Biochemist: A binder at this site has to satisfy exposed backbone groups along the target's strands while covering a mixture of greasy and polar side chains. The target is a histidine phosphatase family protein from Actinomycetes.

Target sequence: MRGCGRSVSGRLRGDRTRGCPGRQIPAPDDDRLDHRGPVPGAETRREVATRVQACVRELMADRDHDHVVVTHGYAQTFVVTTWLQVPTEAVGFASFATRPGAITHLRHDDYWRNRAVVALADTSHLEGGLQDPH

Starting 65-residue minibinder: MNVKVATVDDSMSDKEIIDLLRVALDQLKDDPIREIKIYPLVEGQAEGITEEDFSDTGFKITVIR

Modelled complex:
Amino acid sequence: MRGCGRSVSGRLRGDRTRGCPGRQIPAPDDDRLDHRGPVPGAETRREVATRVQACVRELMADRDHDHVVVTHGYAQTFVVTTWLQVPTEAVGFASFATRPGAITHLRHDDYWRNRAVVALADTSHLEGGLQDPH
Amino acid sequence: MNVKVATVDDSMSDKEIIDLLRVALDQLKDDPIREIKIYPLVEGQAEGITEEDFSDTGFKITVIR
């Protein structure tokens, strides 16, 4: 399966934009979903949300397994919005903050039927290795 | 059903990503996780993780770019 299904390609680090010196200008408020940034080939928010939505729906159909999703911080927002069944038309201003190394925990059970965000961007696993050098 | 979403970026080495995956998998199980093997992409192939390391544990890894 392509980047949604199973394998880690040798491209876990996507094509580098040289440290993003040309950071994108924020999308205007009246075009949050379809604004395309100045970089050639840039995806719109709708395009990213749509491909992430397809991936999350596929994994949610596999209720016999737990899942680990490895993704970048921008796309991670749309994993969470899709999990919560937020329609793509409603994600224009969505952001669930995270950082590299963080783990978000999502849970669905058959009793309450909720799709819970148990923890967002948890970094407690890093605390044992973090030290403040003086 | 549980899902762990591990955030990565271009600053992370392959080893750092593997270590993060081990943490996520350990958080999903009551029993110890077998060692995770992640392989570089070979030409014409997109396989980075063997089924043997994960199929016995009842979870899947999904990479979203």
């Amino acid at each position: 399966m392509r980047g949604c299904g199973r394998s880690v390609s040798g491209r876990l680090r996507g094509d580098r934009t040289r440290g993003c010196p040309g950071r994108q200008i924020p999308a205007p408020d009246d075009d949050r979903l379809d604004h395309r940034g100045p970089v050639p080939g840039a995806e719109t928010r709708r395009e990213v949300a749509t491909r992430v939505q397809a991936c999350v729906r596929e994994l949610m159909a596999d209720r016999d397994h737990d899942h680990v999703v490895v993704t970048h911080g921008y796309a991670q927002t749309f994993v969470v919005t899709t999990w919560l069944q937020v329609p793509t038309e409603a994600v224009g201003f969505a952001s669930f903050a995270t950082r590299p190394g963080a783990i978000t925990h999502l849970r669905h059970d058959d009793y309450w039927r909720n799709r819970a965000v148990v923890a967002l961007a948890d970094t407690s696993h890093l605390e044992g290795g973090l030290q403040d050098p003086h | 059903m549980n899902v762990k979403v591990a955030t990565v970026d271009d600053s992370m080495s392959d080893k750092e990503i593997i270590d993060l995956l081990r943490v996520a998998l350990d958080q999903l199980k009551d029993d110890p996780i077998r060692e995770i093997k992640i392989y570089p992409l070979v030409e014409g192939q997109a396989e980075g993780i063997t089924e043997e390391d994960f199929s016995d544990t009842g979870f899947k890894i999904t990479v979203i770019r």

Structural biologist: Every structure and change in binding here comes from computation, not measurement. The binder's first strand starts out paired with the target's His67–Thr71 strand on one side and its Gly101–His108 strand on the other.

Biochemist: Does V42T raise, lower or preserve binding?

Structural biologist: It is predicted to preserve it. The binder's loop residue Val42 has no steady contact, and threonine only grazes target Arg51 and Cys55. The pose shifts, but the starting design remains the incumbent.

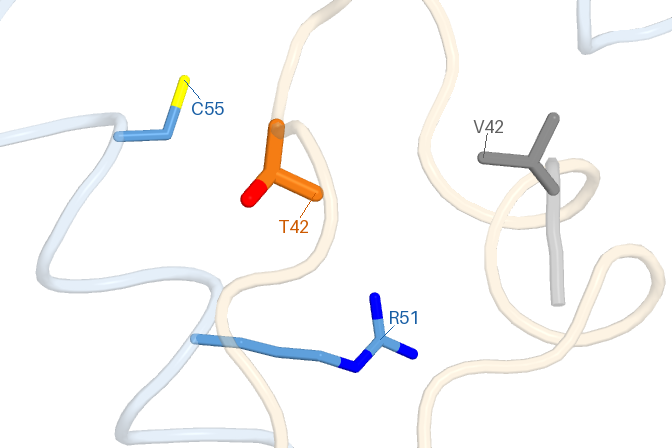
V42T near target Arg51 and Cys55, with the old binder laid onto the new pose, the old side chain gray, the new one orange and target residues blue. The close-ups each come from a single predicted structure, whose polar contacts are dashed; the text follows the consensus of the predictions, so the two can differ.

Biochemist: Is the V3R design worse than the incumbent?

Structural biologist: Yes, far worse in the prediction. Val3, in the binder's first strand, nestles against target His67, Trp83 and Leu106. Arginine yields no reliable pose, probably because a long, charged chain suits that largely nonpolar patch poorly.

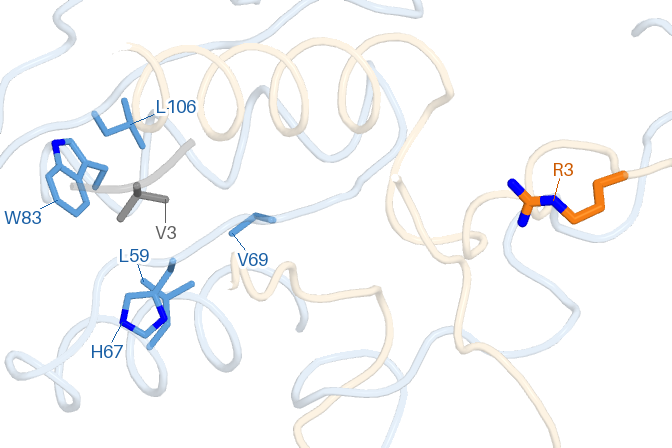
V3R laid onto the earlier design's pose, with target His67, Trp83 and Leu106.

Biochemist: Is T7V bad news for binding?

Structural biologist: Neither good nor bad, as modelled. Valine gives up the hydrogen bond from the binder's Thr7 to target Thr98, but touches His72 and Gln76 and keeps the backbone pairing with Gly101 and Ala102. The hydroxyl seems dispensable.

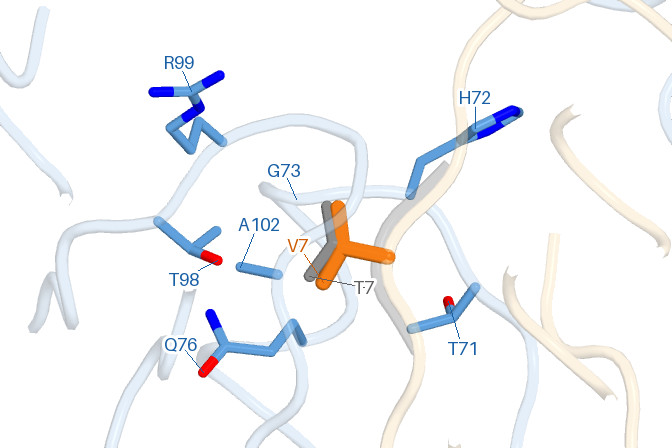
T7V with target His72, Gln76, Thr98 and Ala102.

Biochemist: Does A24F with L28R gain or lose affinity?

Structural biologist: It loses a great deal of predicted affinity. In the binder's helix, Phe24 adds target Ile103 to alanine's contact with Val68, while Arg28 barely reaches target Asp66, which leucine rests against. The pose shifts, possibly through crowding, but neither mutation can be blamed alone.

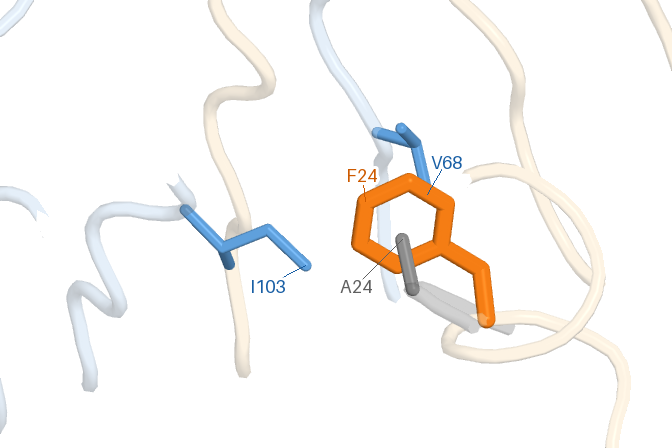
A24F with target Val68 and Ile103.

Biochemist: What does K4F do to binding?

Structural biologist: It raises predicted binding greatly, and this design becomes the incumbent. Lys4, in the binder's first strand, lies against target Ile103 and His105 and hydrogen-bonds to the latter. Phenylalanine loses that bond, keeps the packing and backbone pairing, and adds Val68 as the pose shifts. A ring probably covers this greasy surface better than a charged chain.

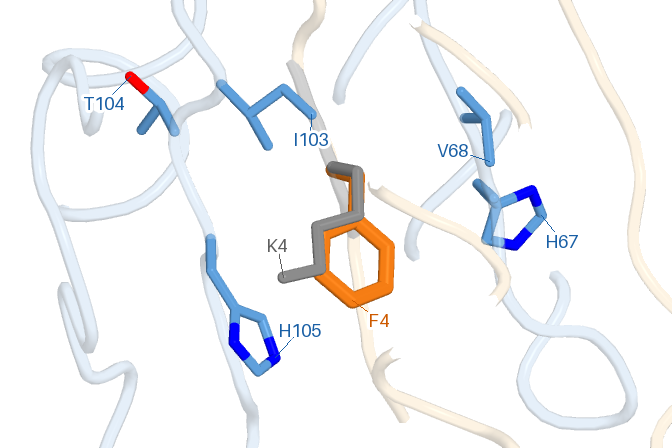
K4F with target Val68, Ile103 and His105.

Biochemist: Is the design with E35V and Y39W worse than the incumbent?

Structural biologist: No, it is computed to be better, and both mutations carry forward. In the binder's second strand, Val35 still touches target His65 but lacks glutamate's hydrogen bond. Trp39 keeps tyrosine's contacts with target Leu59, His67 and Val69 and extends to Cys4 and Glu58. The broader ring may help, though the mutations share the result.

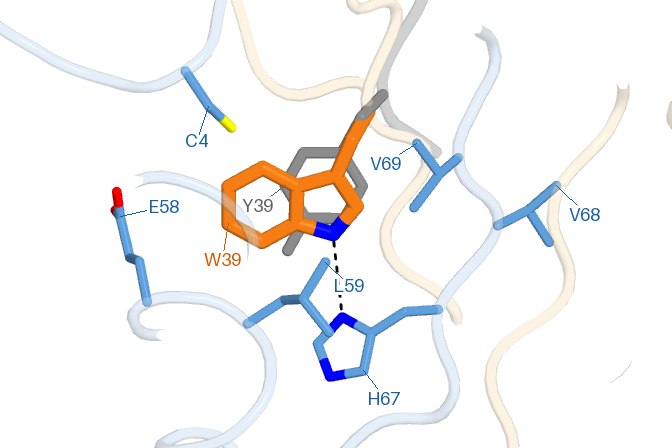
Y39W with target Cys4, Glu58, Leu59, His67 and Val69.

Biochemist: Are K37R and A46Q together bad news?

Structural biologist: Yes, predicted binding falls. The binder's Arg37 preserves lysine's salt bridge to target Asp62. In a binder loop, Ala46 has no steady contact, whereas glutamine hydrogen-bonds to the backbone of target Gly5. The binder's Phe4 loses target Val68, but which mutation is responsible is unclear.

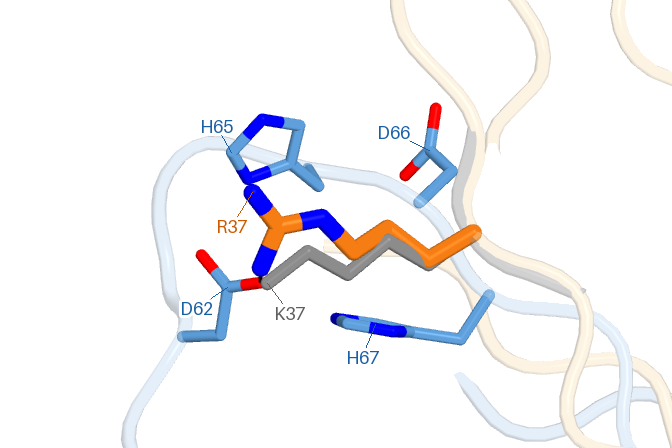
K37R with target Asp62, His65 and His67.

Biochemist: Does A46R alone gain or lose affinity?

Structural biologist: It loses heavily in the prediction. Arginine reaches target Gly5, but the binder's Val5 loses its packing against target Thr104, and its Ile17 leaves target Val70. A long side chain here may disturb how the binder sits.

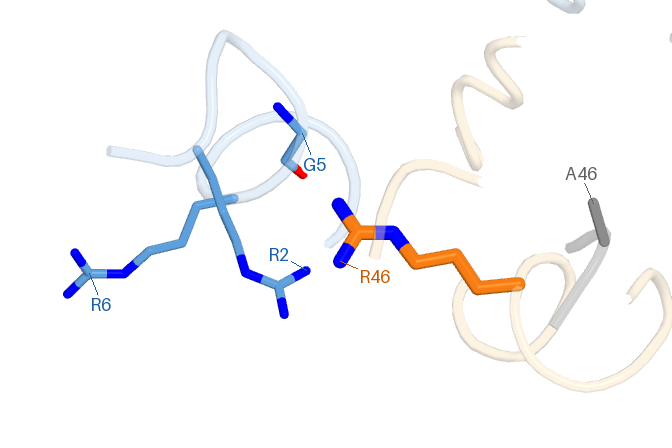
A46R with target Arg2, Gly5 and Arg6.

Biochemist: Does S11K raise, lower or preserve binding?

Structural biologist: Predicted binding holds, and the incumbent stays. The binder's loop residue Ser11 makes no lasting contact, and lysine merely brushes target Arg6, so the charge probably matters little.

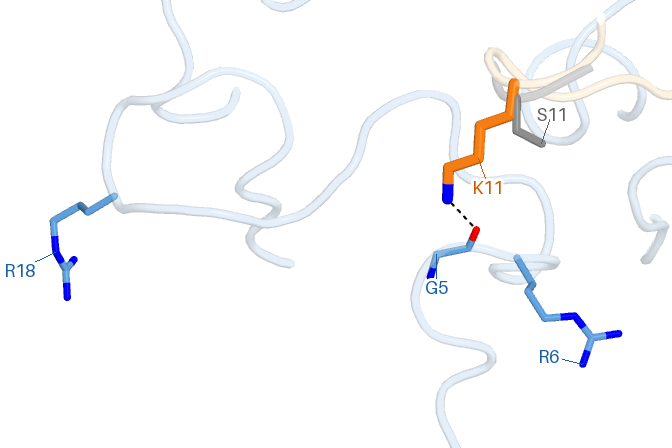
S11K with target Gly5, Arg6 and Arg18.

Biochemist: Is the A46Y design worse than the incumbent?

Structural biologist: Yes, it is modelled as much worse. Tyrosine gains a hydrogen bond to target His72, yet the binder's Val5 loses packing against target Val79 and Thr104. Glutamine, arginine and tyrosine all appear in poorer designs, suggesting that position 46 prefers a small residue.

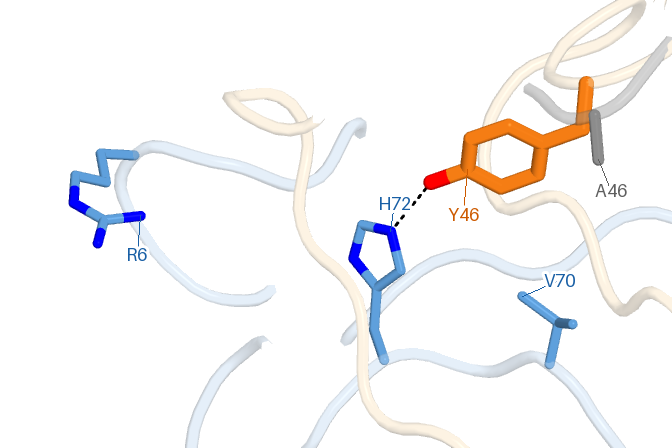
A46Y with target Arg6, Val70 and His72.

Biochemist: Is I17F bad news?

Structural biologist: Very bad news for predicted binding. Both side chains reach from the binder's helix to target Val70, but with phenylalanine the binder's Phe4 loses target Val68 and its Gln45 loses a hydrogen bond to target His72. The ring may be too bulky here.

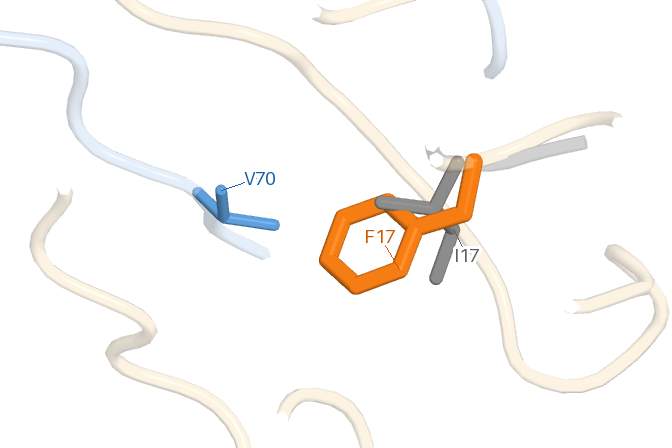
I17F with target Val70.

Biochemist: Does V5I with Q45G gain or lose affinity?

Structural biologist: It is expected to lose affinity. In the binder's first strand, Ile5 adds target Leu106 to valine's contacts with Gln76, Val79 and Thr104. Gly45 drops the hydrogen bond to target His72 and may loosen its loop. Either mutation could be responsible.

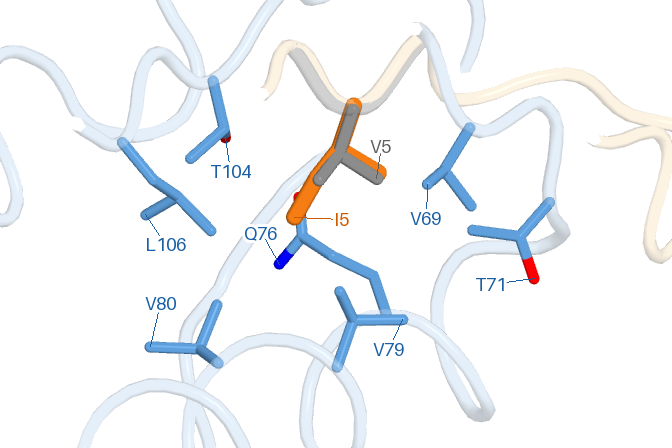
V5I with target Gln76, Val79, Thr104 and Leu106.

Biochemist: What does L41I do to binding?

Structural biologist: It preserves it in the prediction, leaving the incumbent in place. The binder's loop residue Leu41 touches target Cys4, Gly5, Cys55 and Val69; isoleucine keeps Val69 and trades the rest for Thr71. The binder's Ile17 leaves target Val70 here too, so that loss alone is unlikely to explain the poorer designs.

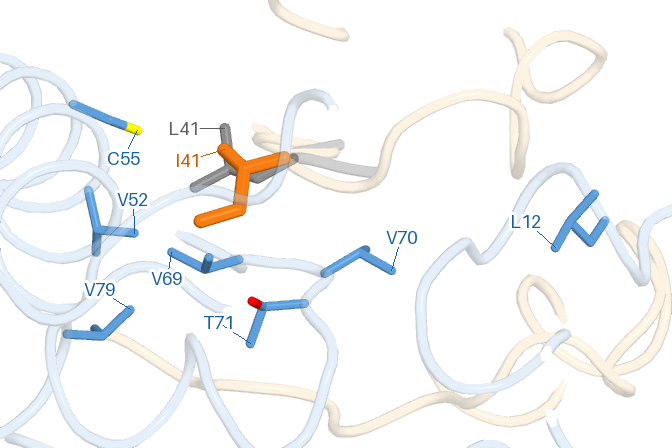
L41I with target Cys55, Val69 and Thr71.

Biochemist: Is the design with V5T and V8I worse than the incumbent?

Structural biologist: Yes, it is computed to be worse. The binder's Thr5 keeps valine's contacts, while Ile8, just past the strand, adds target His72 to its contact with Val70. A hydroxyl beside target Val79 may be costly, but so may the extra bulk at position 8.

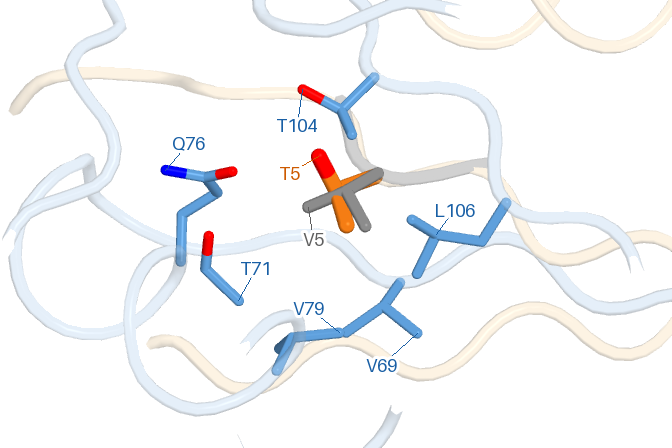
V5T with target Gln76, Val79 and Thr104.

Biochemist: Are L20E and D31F together bad news?

Structural biologist: Yes, predicted binding drops. In the binder's helix, Glu20 hydrogen-bonds to the backbone of target Gly101 but gives up leucine's packing against Ile103 and His125. The binder's Phe31 touches target His105 and removes a negative charge near Asp66. Lost nonpolar cover is a plausible cause, though it isn't isolated.

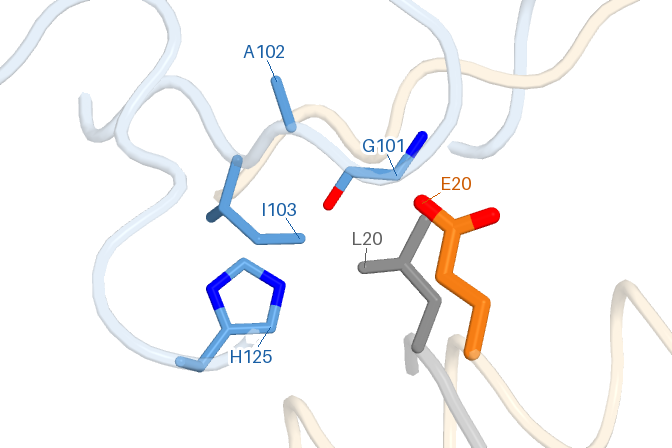
L20E with target Gly101, Ile103 and His125.

Biochemist: Does D31S gain or lose affinity?

Structural biologist: Neither; predicted affinity is conserved, and the incumbent stays. The binder's loop residue Asp31 sits near the like charge of target Asp66, which serine scarcely touches. Any repulsion there appears to cost little.

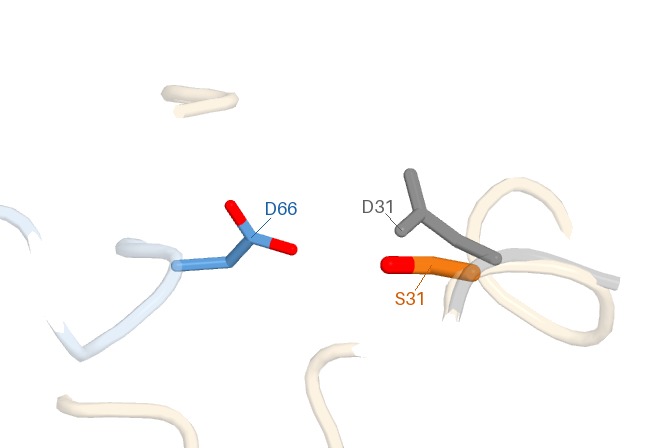
D31S with target Asp66.

Biochemist: Does W39V raise, lower or preserve binding?

Structural biologist: It lowers it in the prediction. Valine keeps the backbone pairing and contacts with target Cys4 and Val69, but loses Glu58, Leu59 and His67, including the hydrogen bond to His67. This supports a large ring at binder position 39, without showing that tryptophan beats tyrosine.

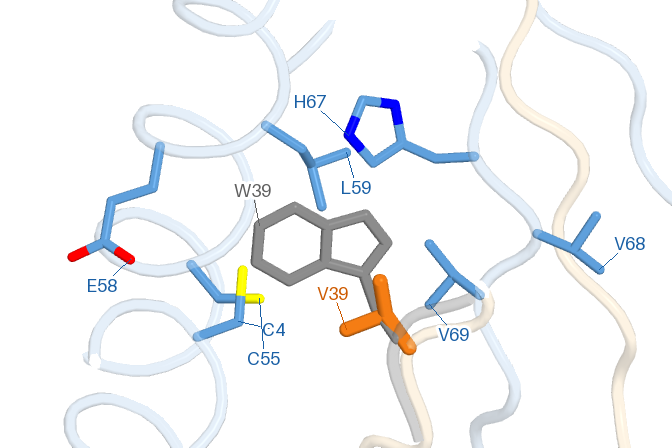
W39V with target Cys4, Glu58, Leu59, His67 and Val69.

Biochemist: Which design is best overall?

Structural biologist: The one carrying K4F, E35V and Y39W, which is predicted to bind far better than the start, with a confidently modelled interface.

Final sequence: MNVFVATVDDSMSDKEIIDLLRVALDQLKDDPIRVIKIWPLVEGQAEGITEEDFSDTGFKITVIR

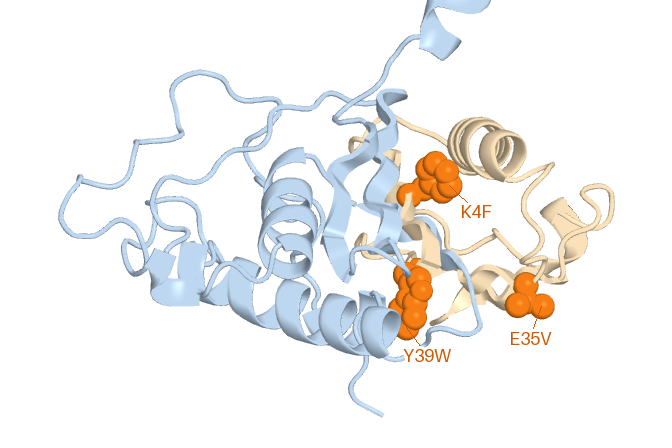
The final complex, with the target pale blue, the binder pale orange and side chains that differ from the start as orange spheres.

Biochemist: What does this target want from a binder?

Structural biologist: The predictions favor backbone pairing along both sides of the target's Asp66–Thr71 stretch and along Gly101–His108, with nonpolar cover over it. On the binder, they favor valine at position 3 against target Trp83 and Leu106, phenylalanine at 4 over Val68 and Ile103, and a large aromatic at 39 against Leu59 and His67. Binder positions 7, 11, 31, 41 and 42 tolerate the substitutions tried.

They disfavor arginine at binder position 3, phenylalanine at 17 and large residues at 46. More tentatively, since the evidence comes from paired mutations, they favor keeping the binder's Val5, Leu20 and Ala24. An added hydrogen bond is no guarantee of better predicted binding, especially when existing packing is lost.